User: The target is a PerC family transcriptional regulator from Kluyvera: MSAEINALIVLAQLNETKGFYRRALRLWREISTHFDADKAQCRLASEKIDNCSLHLRIKSPHDAPAGNDKKQHVERDKLKIQQLLKQGYSIKEVQHMTGRSSAFIYKYNPRSKPIH

The starting nanobody is: QVQLQESGGGLVQAGGSLRLSCAVSGSSFIILVTGWYRQAPGKQREFVASILLGGIATYRDSVKGRFTISRDNAKNTVYLQMNSLKPEDTAVYYCNAILVNRGGDFTIYTYWGQGTQVTVSS

Co-folded model of the target and the binder:
Amino acid sequence: MSAEINALIVLAQLNETKGFYRRALRLWREISTHFDADKAQCRLASEKIDNCSLHLRIKSPHDAPAGNDKKQHVERDKLKIQQLLKQGYSIKEVQHMTGRSSAFIYKYNPRSKPIH
Amino acid sequence: QVQLQESGGGLVQAGGSLRLSCAVSGSSFIILVTGWYRQAPGKQREFVASILLGGIATYRDSVKGRFTISRDNAKNTVYLQMNSLKPEDTAVYYCNAILVNRGGDFTIYTYWGQGTQVTVSS
């Protein structure tokens, strides 16, 4: 509801003030995809995602070590993708949240849900 | 364990005043949003007022100017000052708190009180 969105916004701002940009980024992403978020809240979240990402200097996926590290991340990311899709997030939202390709996400889709 | 304890309800004549309190107790937490909802018999629960950690308050239109929400962060208590009460304000009033544990995960938790009866006689 709107109270939950306001709570998430307050928590995200609190984490930014403390310099916890990774935590803040996760919260702003959750806000931007929240069912109850209005246009102004989504715009705010989008601006904050960009700002937090700048502070973190997030590396692209191609900077990640090759081989076994990707395999272990596969199992972690599989479970997260299945959870997010079950909660009703779109494929594009799940790509943004996980950094995985649409092909990877489709591979682990636990059921057919409205996707776009 | 987090517990919400409401107090201050009762019977009052129209035009009168009541002050509701909701004390939030338990282990280490931060209250992000807290407020009041009410439910009259046969009706759905409706929003009355809320207040953010930073002090920004929001009210249902029908209570603006008559009700004032405040919070005491040191006591983890939220208050609802209800003035110029009307029979239409008769309901069970529930406090609500949305909080996070100071331990630093991102999970928010929502808690409700058990409710306090407010009865406004004409």

All structures and binding changes here are computed, and none is confirmed by measurement.

Do the nanobody swaps G104L and T107R help or harm binding? In CDR3, G104 grazes target R23, while T107 has no steady partner.

Expert: They help, by prediction, and this mutant becomes the running best. L104 rests against target K18 while R107 stays free, so added nonpolar contact may matter, though neither swap is isolated.

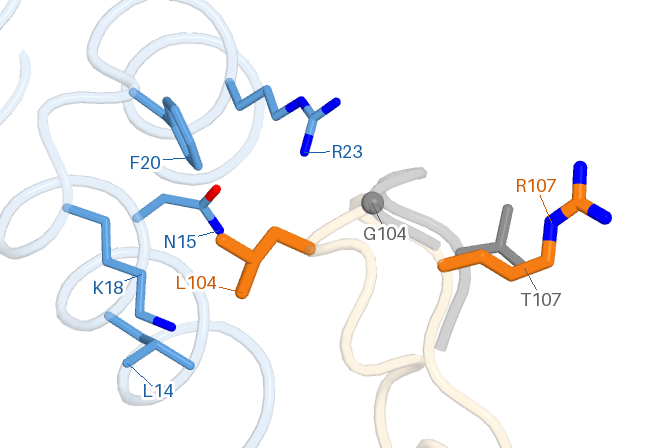
G104L and T107R near target K18 and R23, with old side chains gray, new ones orange and target residues blue. The close-ups each come from a single predicted structure, whose polar contacts are dashed; the description keeps to bonds found in a majority of the models.

User: Is L52M with I98R stronger or weaker? L52 in CDR2 touches target V10; I98 in CDR3 touches target A3 and A7.

Expert: Far weaker in the prediction, with no reliable pose. A charge beside two alanines may be costly, but methionine could contribute.

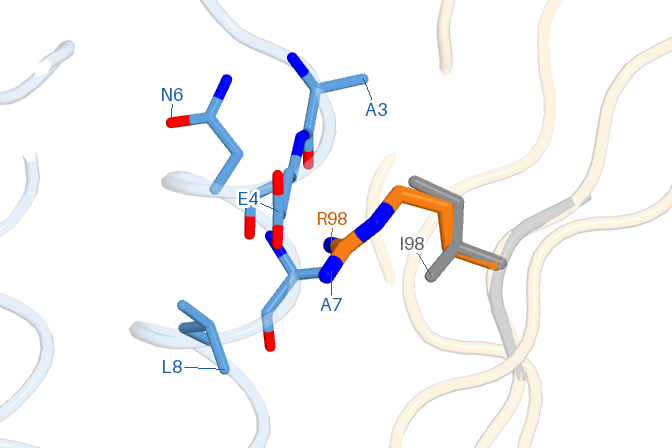
I98R overlaid on the earlier pose, near target A3 and A7.

User: Are L32H and L53I tolerated? L32 in CDR1 covers target A7, V10 and L11; L53 in CDR2 meets target V10.

Expert: No, predicted affinity falls sharply and placement becomes uncertain. Polar histidine may suit this nonpolar helix face poorly.

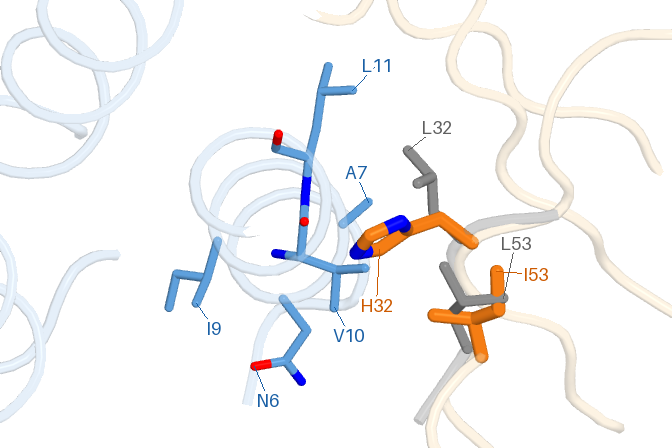
L32H and L53I overlaid on the earlier pose, near target A7, V10 and L11.

User: Which way does binding move with L32F, L104R and F106Y? L32 covers that same patch, L104 meets target K18, and CDR3's F106 meets target R26 and L27.

Expert: Steeply downward, as modelled. Without a dependable pose, contacts cannot explain why.

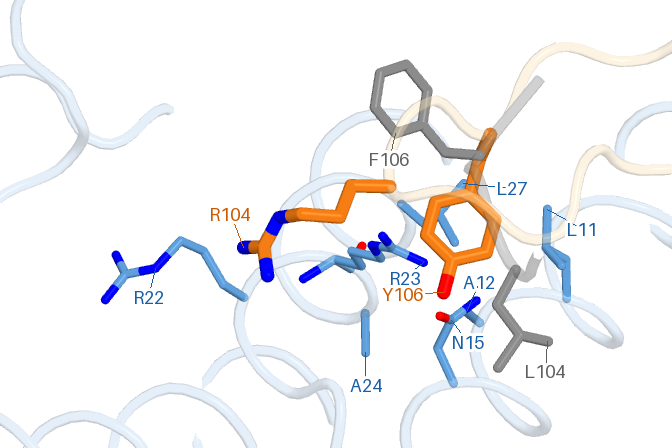
F106Y and L104R overlaid on the earlier pose, near target R23 and L27.

User: Does I108L bind less well than the running best? I108 in CDR3 rests on target L8.

Expert: Yes, it is predicted to. Leucine still reaches target L8, suggesting that branching matters as well as hydrophobicity.

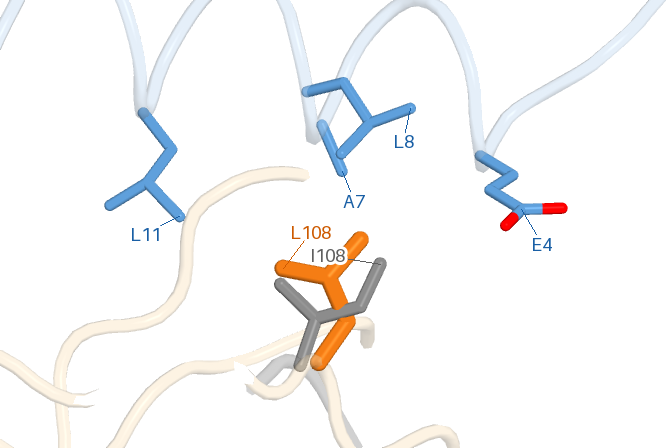
I108L near target L8, with the old binder overlaid on the new pose.

User: True or false: D105L boosts affinity. D105 in CDR3 only brushes target R23.

Expert: True, predicted affinity rises, making this the running best. L105 nestles against target L14, K18 and F20, with a backbone hydrogen bond to target N15. Leucine probably covers nonpolar surface that aspartate cannot use.

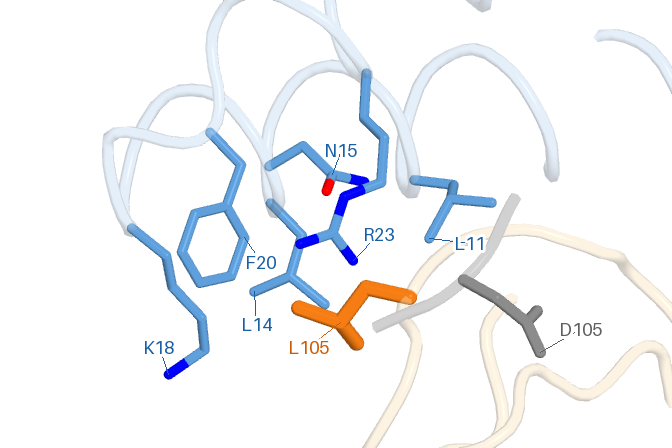
D105L among target L14, N15, K18 and F20.

User: Do L32V, V33A and L52I help or harm? L32 covers target A7, V10 and L11, neighbouring V33 meets target N6 and A7, and L52 meets target V10.

Expert: They greatly harm predicted binding, and no trustworthy pose emerges. Shrinking both CDR1 side chains may leave gaps against the helix.

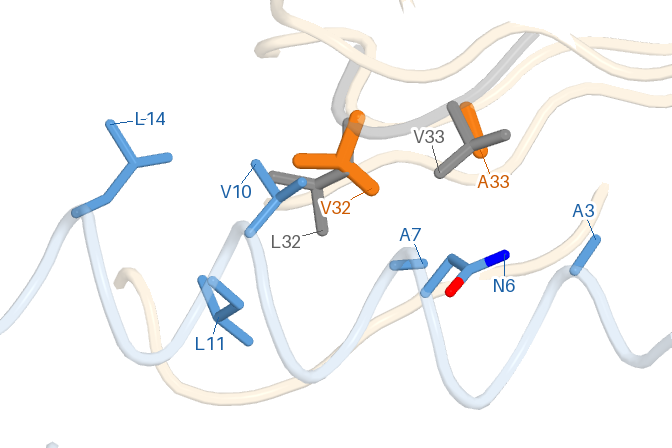
L32V and V33A near target N6, A7 and V10.

User: Is the I98V, V100M and F106Y mutant stronger or weaker? These CDR3 positions touch target A3 and A7, L11, and R23 and R26, respectively.

Expert: Much weaker, as computed. Its placement is unresolved, and no single swap can be blamed.

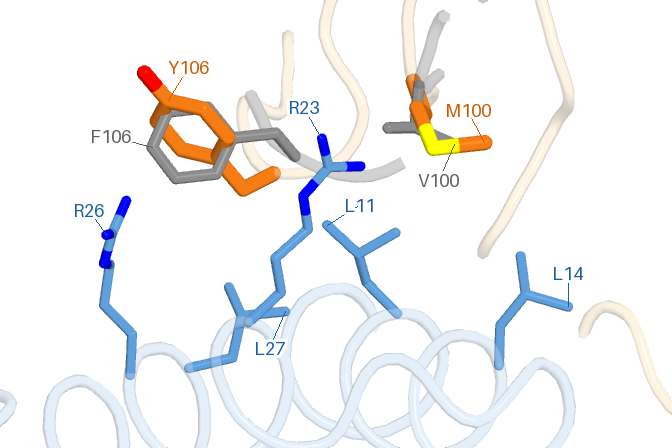
F106Y and V100M near target L11, R23 and R26.

User: Are G54N and I108L tolerated? G54 in CDR2 has no steady partner; I108 touches target L8.

Expert: No, predicted affinity drops. N54 grazes target Q13 and L108 meets target A7 and L8, but L105 loses target L14 and F106 loses both target arginines. I108L, already unfavorable alone, may account for this.

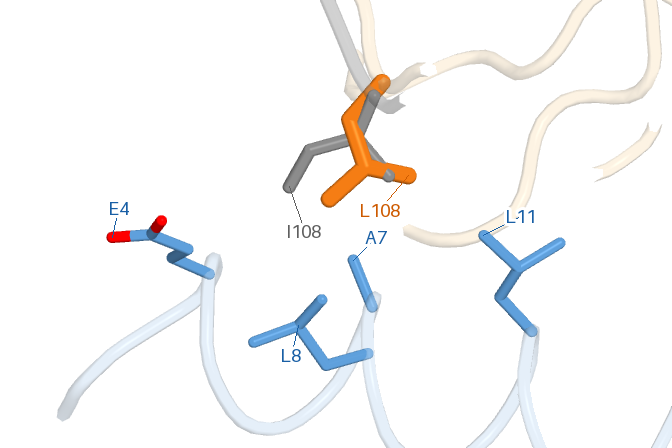
I108L near target A7 and L8.

User: Which way does binding move with I30F? I30 in CDR1 just reaches target L14.

Expert: Downward, by prediction. The ring settles against target L14, but F106 loses target R26, so a local gain may cost fit elsewhere.

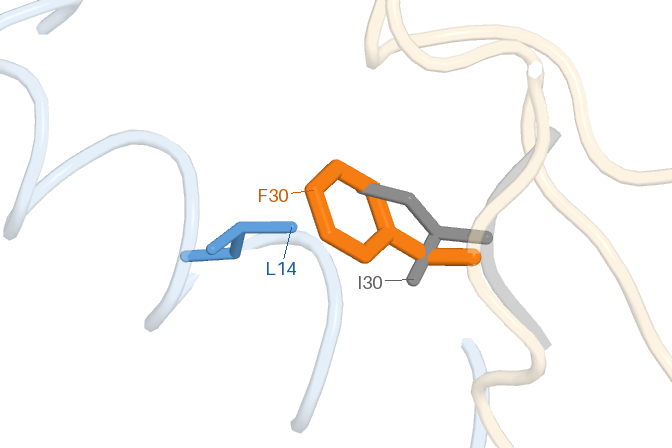
I30F beside target L14.

User: Does I108V, trimming the side chain on target L8, bind less well?

Expert: Yes, modelled binding weakens. Valine loses target L8 and only brushes target L11; it is probably too short.

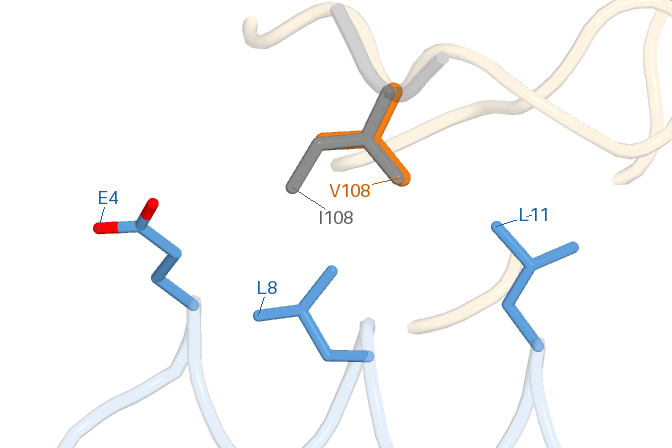
I108V near target L8 and L11.

User: True or false: L52V, L53D and I98Y boost affinity. Both leucines touch target V10; I98 touches target A3 and A7.

Expert: False; computed affinity falls. The pose shifts: Y98 adds target E4, framework F47 reaches target M1, and I108 adds target A7 and L11. V52 keeps target V10, but D53 disengages and F106 loses target R26, possibly outweighing those gains.

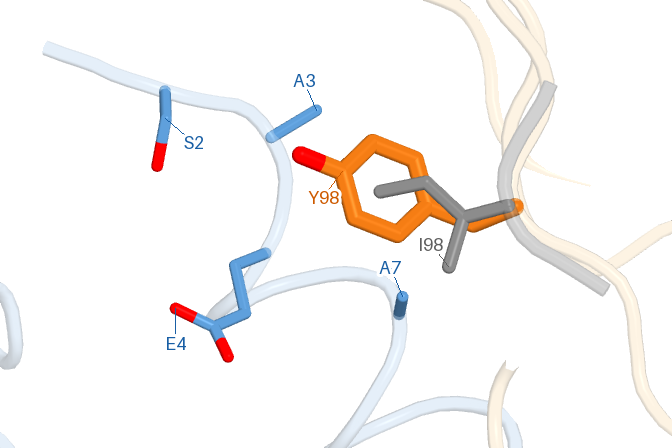
I98Y near target A3, E4 and A7.

User: Do L32Y and I108P help or harm? L32 sits on target A7, V10 and L11, and I108 on target L8.

Expert: They severely harm predicted binding, leaving no credible pose. Tyrosine may crowd the helix, and proline may distort CDR3.

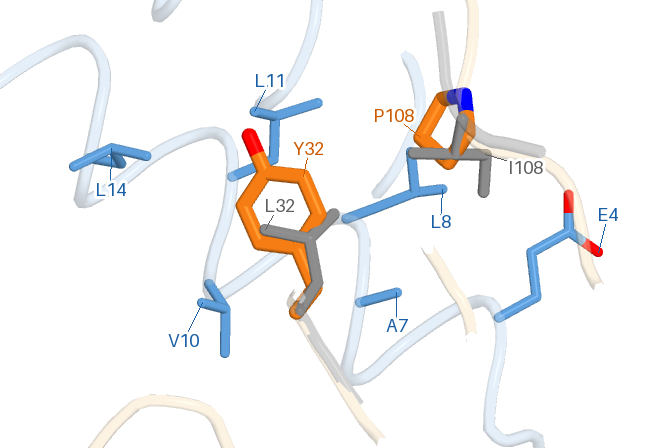
L32Y and I108P overlaid on the earlier pose, near target A7, L8 and L11.

User: Is V33F with I98Y stronger or weaker? V33 meets target N6 and A7; I98 meets target A3 and A7.

Expert: Weaker, as modelled. F33 trades its partners for target A3, while Y98 adds target E4. Although L52 and I108 gain contacts, two rings may fit poorly around the target's alanines.

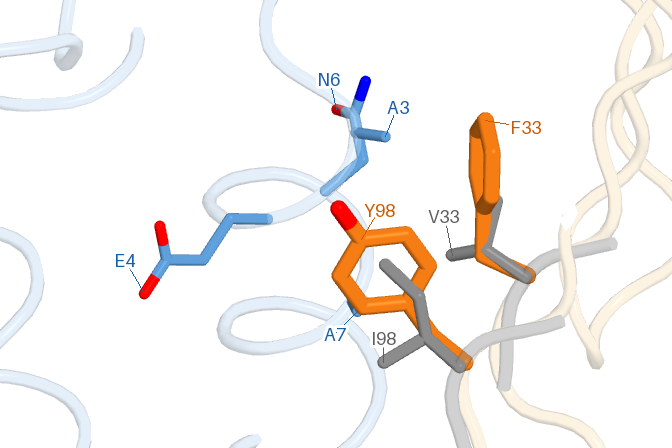
I98Y and V33F near target A3, E4, N6 and A7.

User: Are L32V, L53T and L104W tolerated? L32 and L53 share the patch around target V10; L104 now makes a backbone hydrogen bond to target R23.

Expert: No, predicted affinity plunges, without a reliable pose. Every mutant altering L32 has done this, suggesting leucine matters there, though it never changes alone.

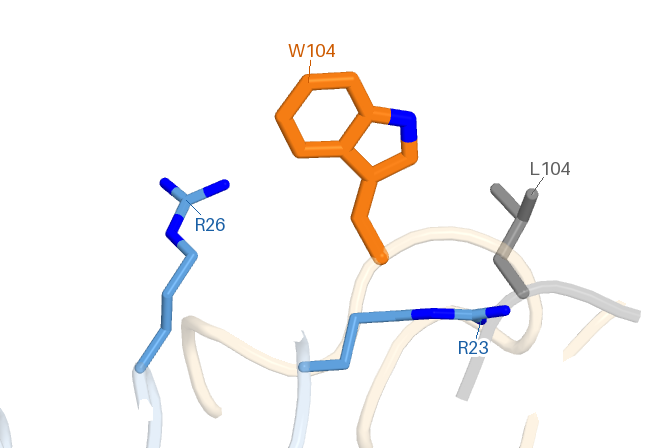
L104W overlaid on the earlier pose, near target R23 and R26.

User: Does F106Y alone bind less well? F106 lies against target R23 and R26.

Expert: No, about as well by prediction, and the running best stays. Y106 keeps target R23, while L105 loses target L14. The hydroxyl seems tolerable, which points toward I98V or V100M in the earlier triple mutant.

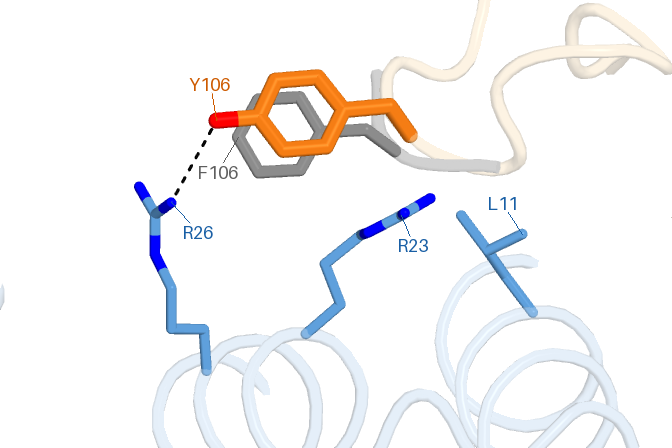
F106Y near target R23 and R26.

User: True or false: I98L, over target A3 and A7, boosts affinity.

Expert: False; predicted affinity stays about level, so I98 remains. Leucine keeps both alanines and adds target E4. Gains here and at L52 and I108 may offset F106 losing target R26.

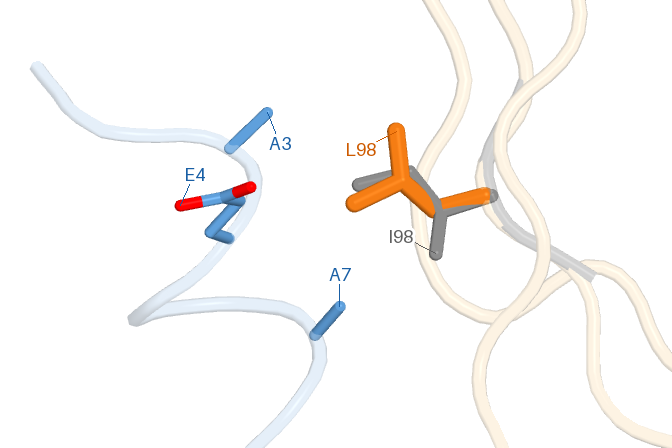
I98L near target A3, E4 and A7, with the old binder overlaid on the new pose.

User: Which way does binding move with L52T, V100A and F106E? L52 touches target V10, V100 target L11, and F106 target R23 and R26.

Expert: Upward, by prediction, giving a new running best. E106 forms a salt bridge with target R23, and T52 keeps target V10. A100 only grazes target L11, which L105 now covers, while I108 adds target E4 and A7. Charge pairing and repacking may both contribute, but no swap is isolated.

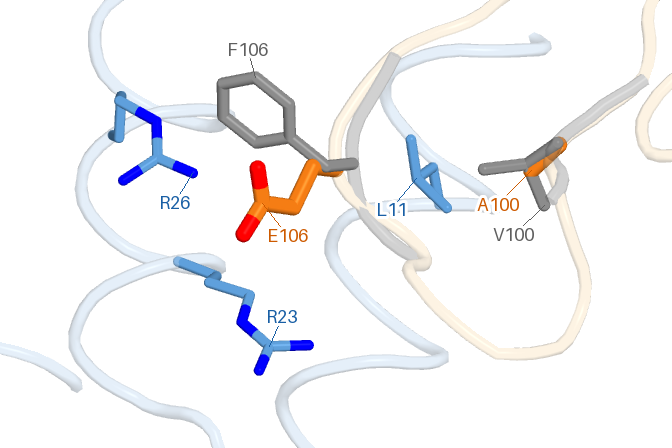
F106E and V100A near target L11, R23 and R26.

User: Do A100L, L104W and I108M help or harm? A100 grazes target L11, L104 has its backbone bond to target R23, and I108 touches target E4, A7 and L8.

Expert: They harm predicted binding greatly, and the pose is uncertain. Extra bulk may crowd CDR3, though no contacts confirm that.

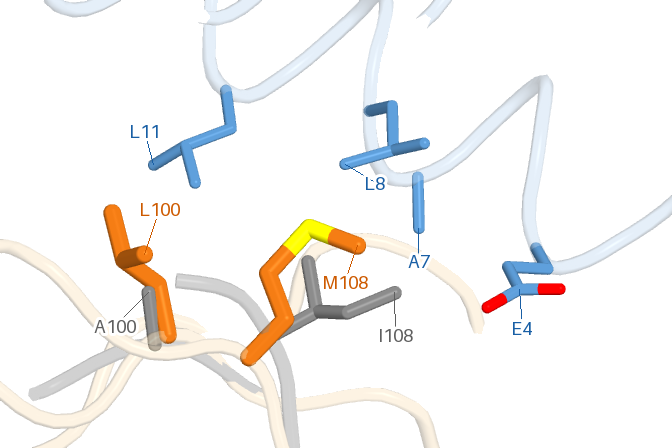
I108M and A100L overlaid on the earlier pose, near target L8 and L11.

User: Which design is best overall?

Expert: The one carrying L52T, V100A, G104L, D105L, F106E and T107R: QVQLQESGGGLVQAGGSLRLSCAVSGSSFIILVTGWYRQAPGKQREFVASITLGGIATYRDSVKGRFTISRDNAKNTVYLQMNSLKPEDTAVYYCNAILANRGLLERIYTYWGQGTQVTVSS

It is predicted to bind far better than the start, with moderate confidence in its interface.

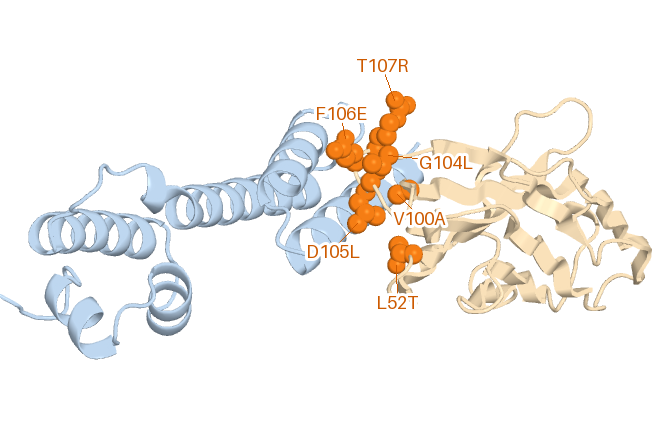
The final complex, target pale blue and binder pale orange, with side chains that differ from the start as orange spheres.

User: What does this target want from a binder?

Expert: The predictions favor aliphatic side chains along the target's helical face of A3, A7, L8, V10, L11 and L14, supplied by binder L32, V33, L53, I98 and I108. Position 108 prefers isoleucine to leucine or valine, whereas 98 also accepts leucine. They also favor binder L105 against target L11 and K18, and a backbone bond from 104 to target R23. Binder E106, pairing with that arginine, is favored alongside the smaller T52 and A100.

They argue against phenylalanine at binder position 30. Less certainly, because these swaps come in combinations, they discourage replacing L32, putting charge at 53 or 98, and adding bulk at 33, 98, 100 or 104.